# Substitutions in a nanobody against a ribonuclease P protein

The target was the ribonuclease P protein component from an unclassified Ferrovum.

Target sequence: MANEKSFVGCDFNAVLARRCGKRGKLFRLFALPNGLDYGRFGQTVAKKICPKAVSRNYMKRVTRQLFRKHASDLMGLDVVLMHQTPFTSFTYNDVALEFEYLVKAIQSCRDLSSI

Starting nanobody, numbered sequentially: EVQLVESGGGLVQPGGSLRLSCTTSTSISSFRANGWYRQAPGKQRELVASIFSSGKTRYADSMKGRFTISRDNARNTVFLEMNNLTTEDTAVYYCNAKYRPSSSPLQAYWGQGTQVTVSS

Predicted complex (target, then binder):
Amino acid sequence: MANEKSFVGCDFNAVLARRCGKRGKLFRLFALPNGLDYGRFGQTVAKKICPKAVSRNYMKRVTRQLFRKHASDLMGLDVVLMHQTPFTSFTYNDVALEFEYLVKAIQSCRDLSSI
Amino acid sequence: EVQLVESGGGLVQPGGSLRLSCTTSTSISSFRANGWYRQAPGKQRELVASIFSSGKTRYADSMKGRFTISRDNARNTVFLEMNNLTTEDTAVYYCNAKYRPSSSPLQAYWGQGTQVTVSS
């Protein structure tokens, strides 16, 4: 079974409401401690940002794979990713570097009192 | 009310070891997770280690495998074993417990902290 799990509206909204996160060029991560021994991942990409469904599905698959790759660093966090800029396979290395940077940046969200 | 009390801090020379303890006033098995944080003068508080109800653990990258978190449910105590200490480990160390009441948000309880000083 996969090591990460999707989550639904109430947890998704709770993550966004706490406003703990970091913005990059391509996307923004928000995070909230969940007390579980695994991470949970949600993401959005607006049609205005990326009109073609095939492209949106590609971007969602890439970021889901990156979440799994960083699973040990995301243990205990509910993470919401908001896409801001479309990307393609030609820019994968830049996407992966930004994801790694943002994962490191959201570690401060583990301290609930800092919110 | 849940109370957490840290002990075991003190002065130690570089390369030395310390074991911190955190005793809780309620059953430790009721928490989803326990953790140790630290705050050095002039710096933000940072996570050191977490232990989850499953027994899985997580450590901040900066600990470099020198620290071990564990717990003893029978004694309602969480431990942090710290080895190969350096002056950068000087901080107040806080224990933490995370609890989620059935339909409420995750909550955290904190101890008052114990000072660890590493100096030659």
């Amino acid at each position: 079974m996969a090591n990460e799990k999707s989550f639904v509206g109430c947890d998704f909204n709770a993550v966004l409401a706490r406003r703990c996160g970091k913005r990059g060029k391509l996307f923004r991560l928000f995070a909230l401690p969940n007390g579980l021994d695994y991470g949970r991942f949600g993401q959005t990409v607006a049609k205005k940002i990326c009109p073609k469904a095939v492209s949106r599905n590609y971007m969602k698959r890439v970021t889901r794979q990156l979440f799994r790759k960083h699973a040990s660093d995301l243990m205990g966090l509910d993470v919401v990713l908001m896409h801001q800029t479309p990307f393609t396979s030609f820019t994968y290395n830049d996407v992966a570097l930004e994801f790694e940077y943002l994962v490191k940046a959201i570690q401060s969200c583990r301290d609930l009192s800092s919110i | 009310e849940v109370q957490l009390v840290e002990s075991g801090g003190g002065l130690v020379q570089p390369g030395g070891s310390l074991r911190l303890s955190c005793t809780t006033s309620t059953s430790i098995s009721s928490f989803r997770a326990n953790g140790w944080y630290r705050q050095a003068p002039g710096k933000q508080r940072e996570l050191v280690a977490s232990i989850f109800s499953s027994g899985k653990t997580r450590y901040a990258d900066s600990m470099k495998g020198r620290f071990t978190i564990s717990r003893d449910n029978a004694r309602n105590t969480v431990f942090l074993e710290m080895n190969n200490l350096t002056t950068e480990d000087t901080a107040v160390y806080y224990c933490n417990a995370k609890y989620r009441p059935s339909s409420s948000p995750l909550q955290a309880y904190w101890g008052q902290g114990t000072q660890v000083t590493v100096s030659s």

All structures and binding outcomes here came from computation, not measurement.

## The CDR1 and CDR3 loops

The first mutant, R100Y/L106Y, was predicted to bind far worse than the starting design. Binder R100 had formed a salt bridge with target D11, and L106 had rested against the target loop at P33, N34 and G35. Tyrosine removed a charge at one site and added bulk at the other, but no reliable complex emerged to show which mattered.

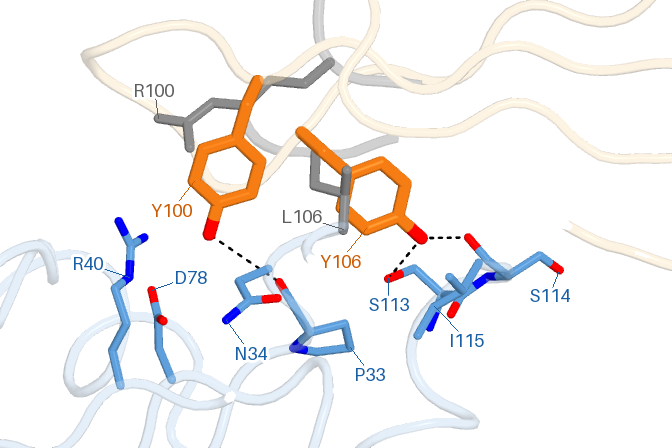
R100Y/L106Y near target P33, N34 and R40, with old side chains gray, new ones orange and target residues blue. The close-ups each come from a single predicted structure, whose polar contacts are dashed; the text follows the consensus of the predictions, so the two can differ.

Versus the starting design, R32K/A108Q bound better in the prediction. K32 still touched target G35 but lost the arginine's contact with L36 and its hydrogen bond to the N34 backbone. Alanine 108 had only touched target L112; the longer, polar glutamine also hydrogen-bonded to that residue's backbone and to D111. These bonds plausibly outweighed the losses, and this mutant became the running best.

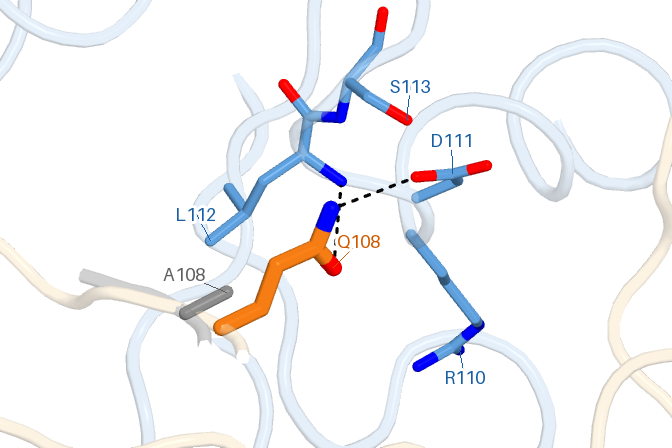
A108Q beside target D111, L112 and S113.

## CDR2 and its CDR3 partners

On the prediction, R58G/R100E would make binding much weaker. R58 had hydrogen-bonded to target Q107 and the D73 backbone, while R100 by now bonded to the N34 backbone. The nanobody adopted a different pose, with G58, lacking a side chain, making no lasting contact and E100 bonding to target Y38. The pair was discarded.

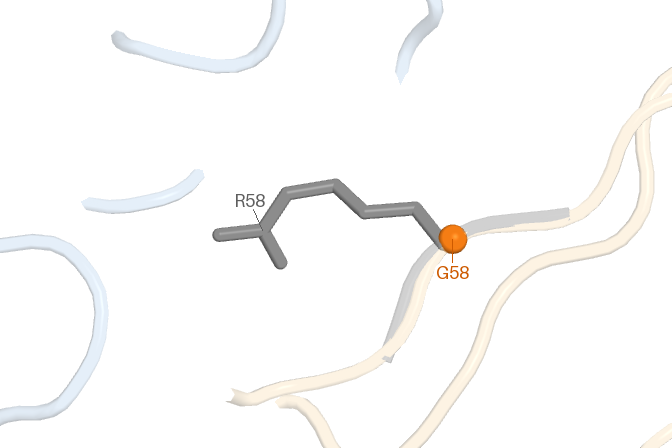
R58G, with the old binder laid onto the new pose and no target residue close enough to draw.

Against the target, the modelled F52I/L106I mutant performed far worse than the running best. Binder F52 had covered target L36, D37, M75 and G76, and L106 had touched P33 and G35. Both replacements were hydrophobic, yet no dependable pose was found, suggesting that shape mattered at one or both sites.

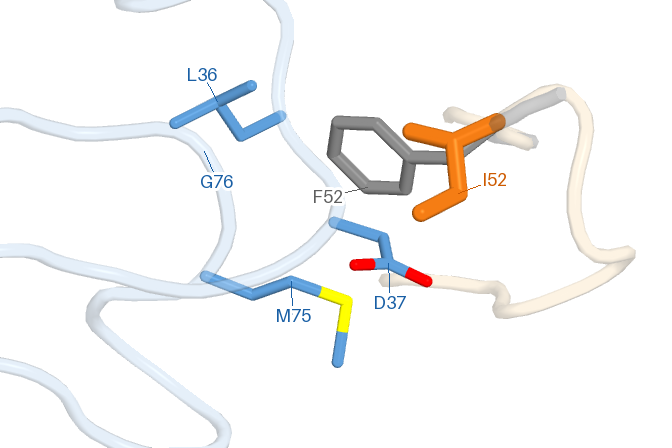
F52I laid onto the earlier pose, among target L36, D37, M75 and G76.

Here K56R/L106N sharply lowered predicted binding. Binder K56 had lain against target M75 and formed a salt bridge with D37. Arginine kept the charge in a broader group, while asparagine made the contact with target P33 and G35 polar. Either could explain why the complex became uncertain.

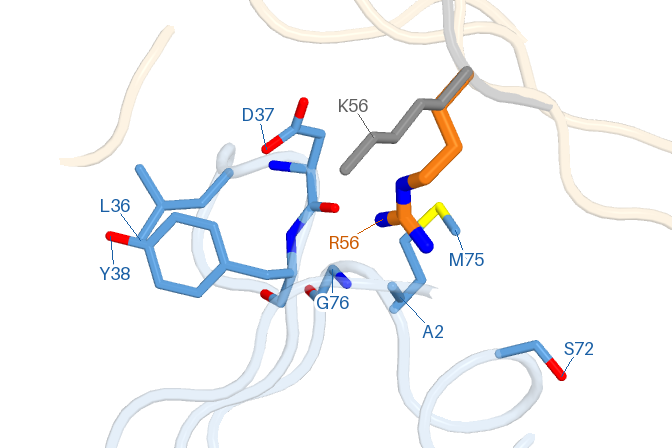
K56R laid onto the earlier pose, near target D37 and M75.

For K56N/Q108H, computed binding deteriorated greatly. Asparagine could not replace the lysine's salt bridge to target D37, and a rigid histidine ring may not have reproduced the glutamine's bonds to target D111 and L112. With no trustworthy pose, both explanations remained inferences.

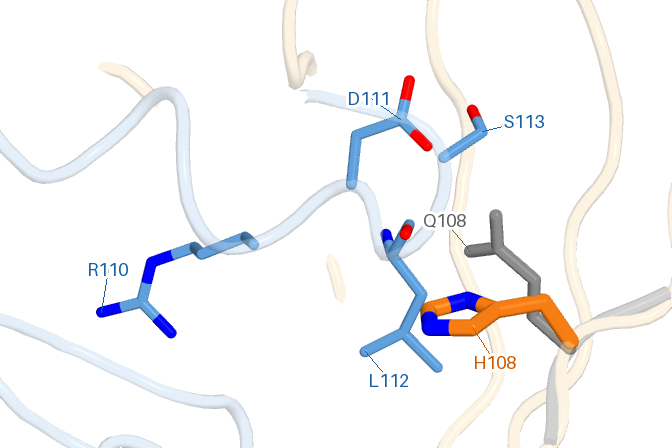
Q108H laid onto the earlier pose, beside target D111 and L112.

Versus the running best, K56Y/R100Q was predicted to bind far worse. It removed positive charges from the residues facing target D37 and the N34 backbone. The model could not place this mutant securely, leaving the two effects unresolved.

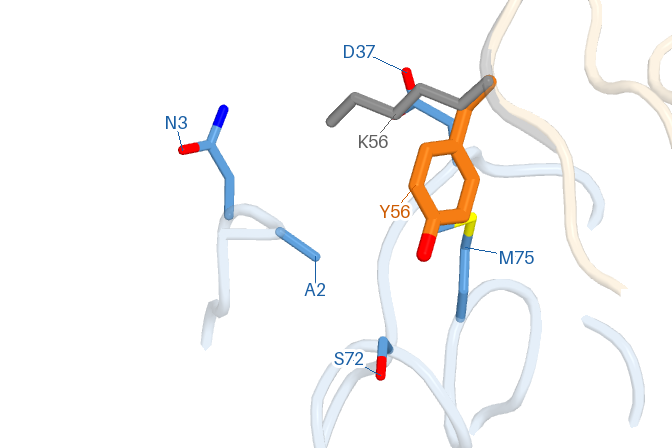
K56Y laid onto the earlier pose, near target D37, S72 and M75.

On the prediction, F52I/L106F would weaken binding severely. The binder lost its aromatic ring over target L36 and M75 and gained one facing P33 and G35. No convincing complex formed. The shared F52I was a suspect in this loss and the earlier one, but L106 had changed both times.

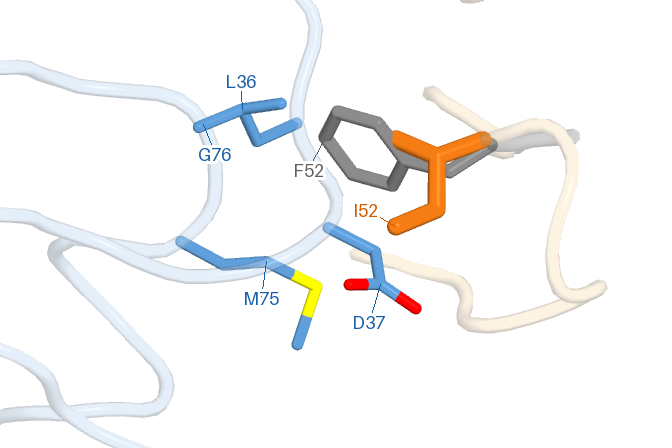
F52I, from F52I/L106F, laid onto the earlier pose by target L36 and M75.

The F52K/K98D mutant performed far worse than the running best in the model, with no settled pose. Binder K98 had touched target P33 and L112 and hydrogen-bonded to the R110 backbone, which a short, acidic aspartate would be unlikely to manage. Lysine at 52 meanwhile brought charge to a largely nonpolar patch.

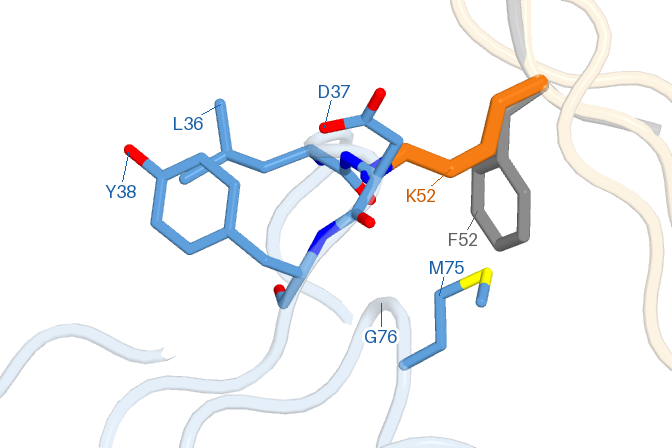
F52K laid onto the earlier pose, near target L36, D37 and M75.

Here K56E/L106A cut predicted binding steeply. Glutamate would be expected to repel target D37, the lysine's former partner, and alanine offered little surface to target P33 and G35. The resulting pose was too uncertain to confirm either effect.

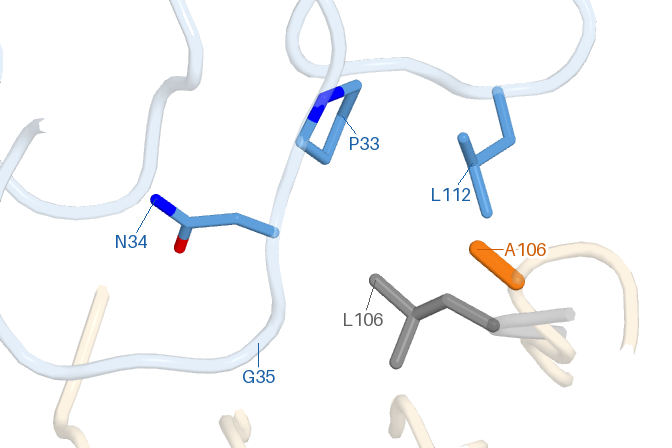
L106A laid onto the earlier pose, facing target P33, N34 and G35.

With F52L/R58K, computed binding deteriorated greatly and no reliable pose remained. Both substitutions were conservative, but leucine lacked the flat ring that had covered target M75 and G76. Lysine had fewer hydrogen-bond donors than arginine for target Q107 and D73, yet kept a positive charge near target R110.

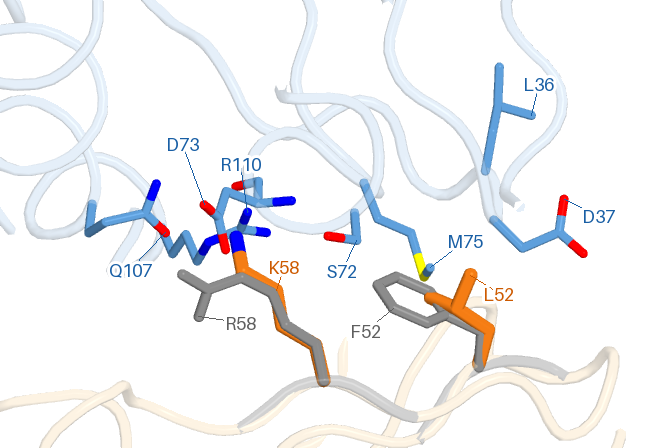
F52L/R58K laid onto the earlier pose, near target D73, M75, Q107 and R110.

Versus the running best, F52L/L106K bound far worse in the prediction and could not be placed with confidence. It shrank the side chain over target L36 and M75 and put a charge against P33 and G35, probably weakening nonpolar contact. R32K/A108Q remained the running best.

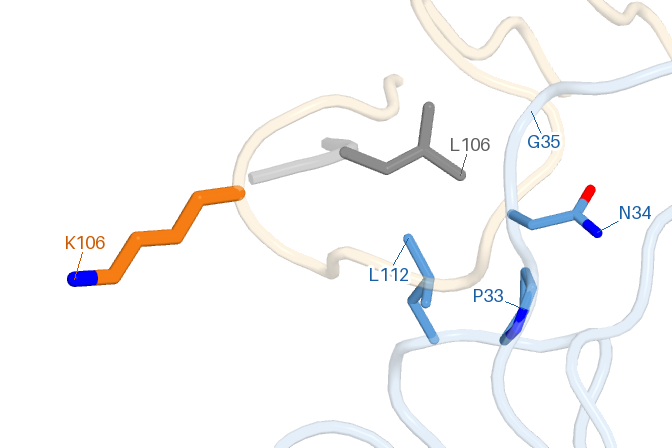
L106K laid onto the earlier pose, facing target P33, N34 and G35.

## The contacts around target D73 and L112

On the prediction, R58H/R100K would make binding stronger. H58 lay against target D73, giving up the arginine's hydrogen bonds but also its like-charge encounter with target R110, which binder L47 now touched. K100 lost the bond to the target N34 backbone and made no persistent contact. Relief of repulsion may have helped, although it had not rescued the glycine mutant at 58. Both substitutions were carried forward.

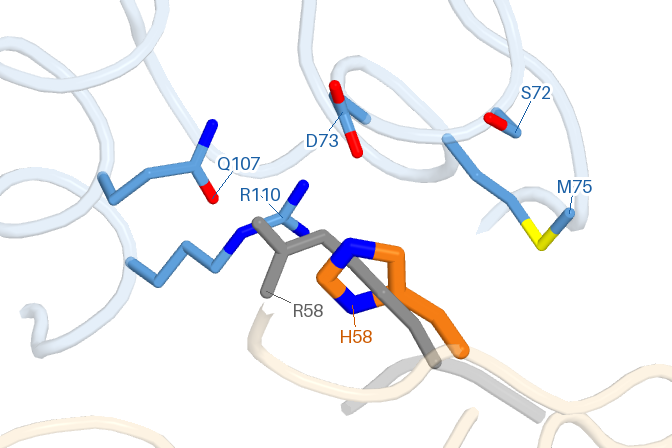
R58H near target S72, D73, Q107 and R110.

Against the target, the modelled P105W/Q108E mutant performed better than the running best and replaced it. Binder P105 had made no steady contact, whereas the large tryptophan ring reached target A14 and L32. E108 hydrogen-bonded to the backbone of target L112 and S113 but exchanged the glutamine's bond to D111 for a like-charge approach. Binder K56 also lost its salt bridge. The new hydrophobic contact was a plausible source of the gain, though neither substitution was tested alone.

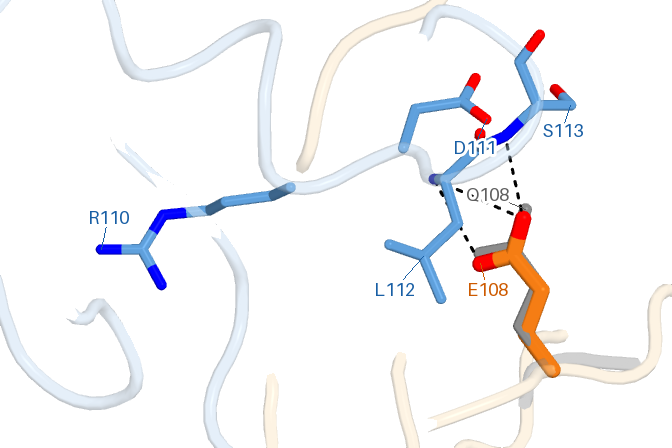
Q108E beside target D111, L112 and S113.

## The contacts along target P33 to D37

Here F52D/K98Y lowered predicted binding drastically, leaving no credible pose. Aspartate replaced the binder's ring with a negative charge beside target D37. Tyrosine removed the flexible lysine that had reached between target P33 and L112 and bonded to the R110 backbone.

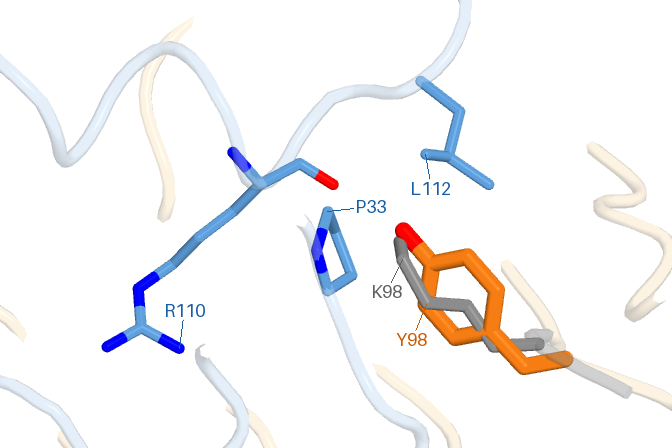
K98Y laid onto the earlier pose, among target P33, R110 and L112.

For H58S/L106T, computed binding deteriorated markedly. H58 had been touching target D73 and hydrogen-bonding to the S72 backbone, while L106 had spanned target P33 to G35. The shorter, polar replacements may have fallen short of these partners, but the pose was too doubtful to tell.

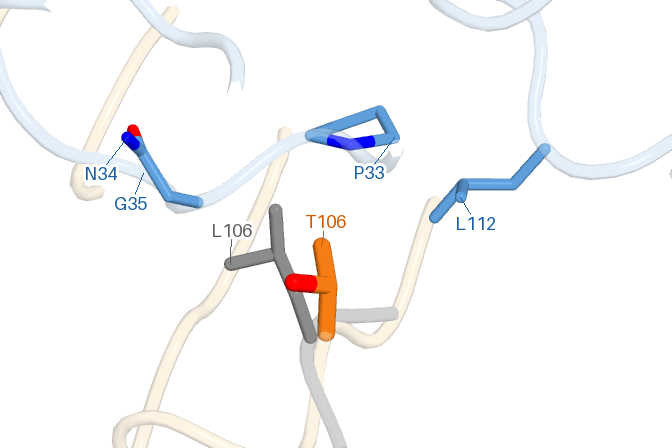
L106T laid onto the earlier pose, facing target P33, N34 and G35.

Versus the running best, H58Y/L106Q was predicted to bind far worse. Y58 hydrogen-bonded to target Q107 and leaned on R110, but Q106 lost hold of the target loop. The pose shifted, and binder Y37 lost its contacts with target R110. New contacts with target G35 and D111 apparently did not compensate.

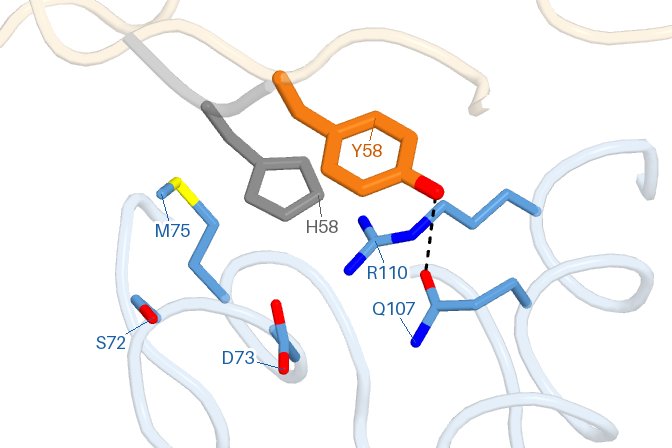
H58Y near target D73, Q107 and R110.

On the prediction, S54G/K56F would make binding much weaker. Binder S54 had hydrogen-bonded to target D37, and K56 had lain against D37 and M75. The mutant took a different pose, with G54 out of steady contact and F56 against target K69. Losing both contacts with D37 may have freed CDR2 to move.

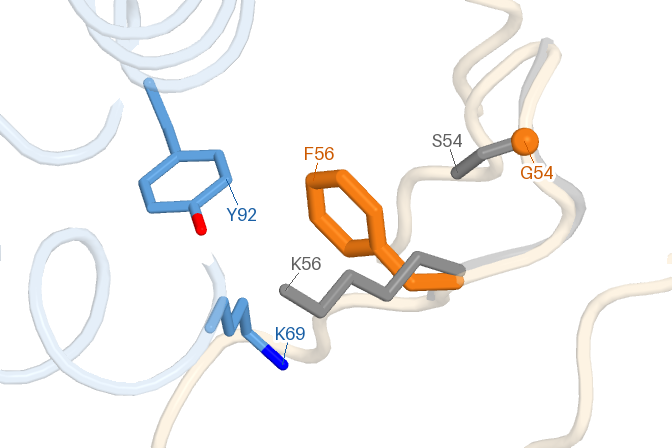
S54G/K56F, with the old binder laid onto the new pose near target K69 and Y92.

## What the predictions favored

The best design overall carried R32K/R58H/R100K/P105W/A108E. It was predicted to bind far better than the start, with a confidently modelled interface.

Final sequence: EVQLVESGGGLVQPGGSLRLSCTTSTSISSFKANGWYRQAPGKQRELVASIFSSGKTHYADSMKGRFTISRDNARNTVFLEMNNLTTEDTAVYYCNAKYKPSSSWLQEYWGQGTQVTVSS

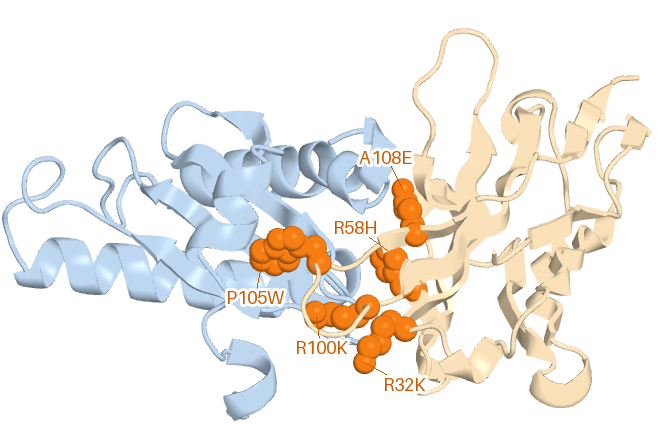
The final complex, with the target pale blue, the binder pale orange and side chains that differ from the start as orange spheres.

The predictions favored keeping the binder's aromatic F52 over target L36, D37, M75 and G76, leucine 106 against P33 to G35, and S54 and K56 beside D37. They also favored the long, positive K98 reaching the target R110 backbone. Framework residues Y37, R45, L47 and W110, never varied, held the target stretch from R110 to S113.

The gains came with a large hydrophobic residue at binder 105, a glutamine or glutamate able to bond to the target backbone at 108, histidine at 58, and lysine at 32 and 100. Because substitutions always came in pairs, these preferences were inferred rather than isolated.

The predictions argued against removing the positive charge at binder 100, placing acids near target D37, and replacing F52, K56, K98 or L106. Even chemically similar replacements at 52, 56 and 106 appeared only in mutants with far weaker predicted binding.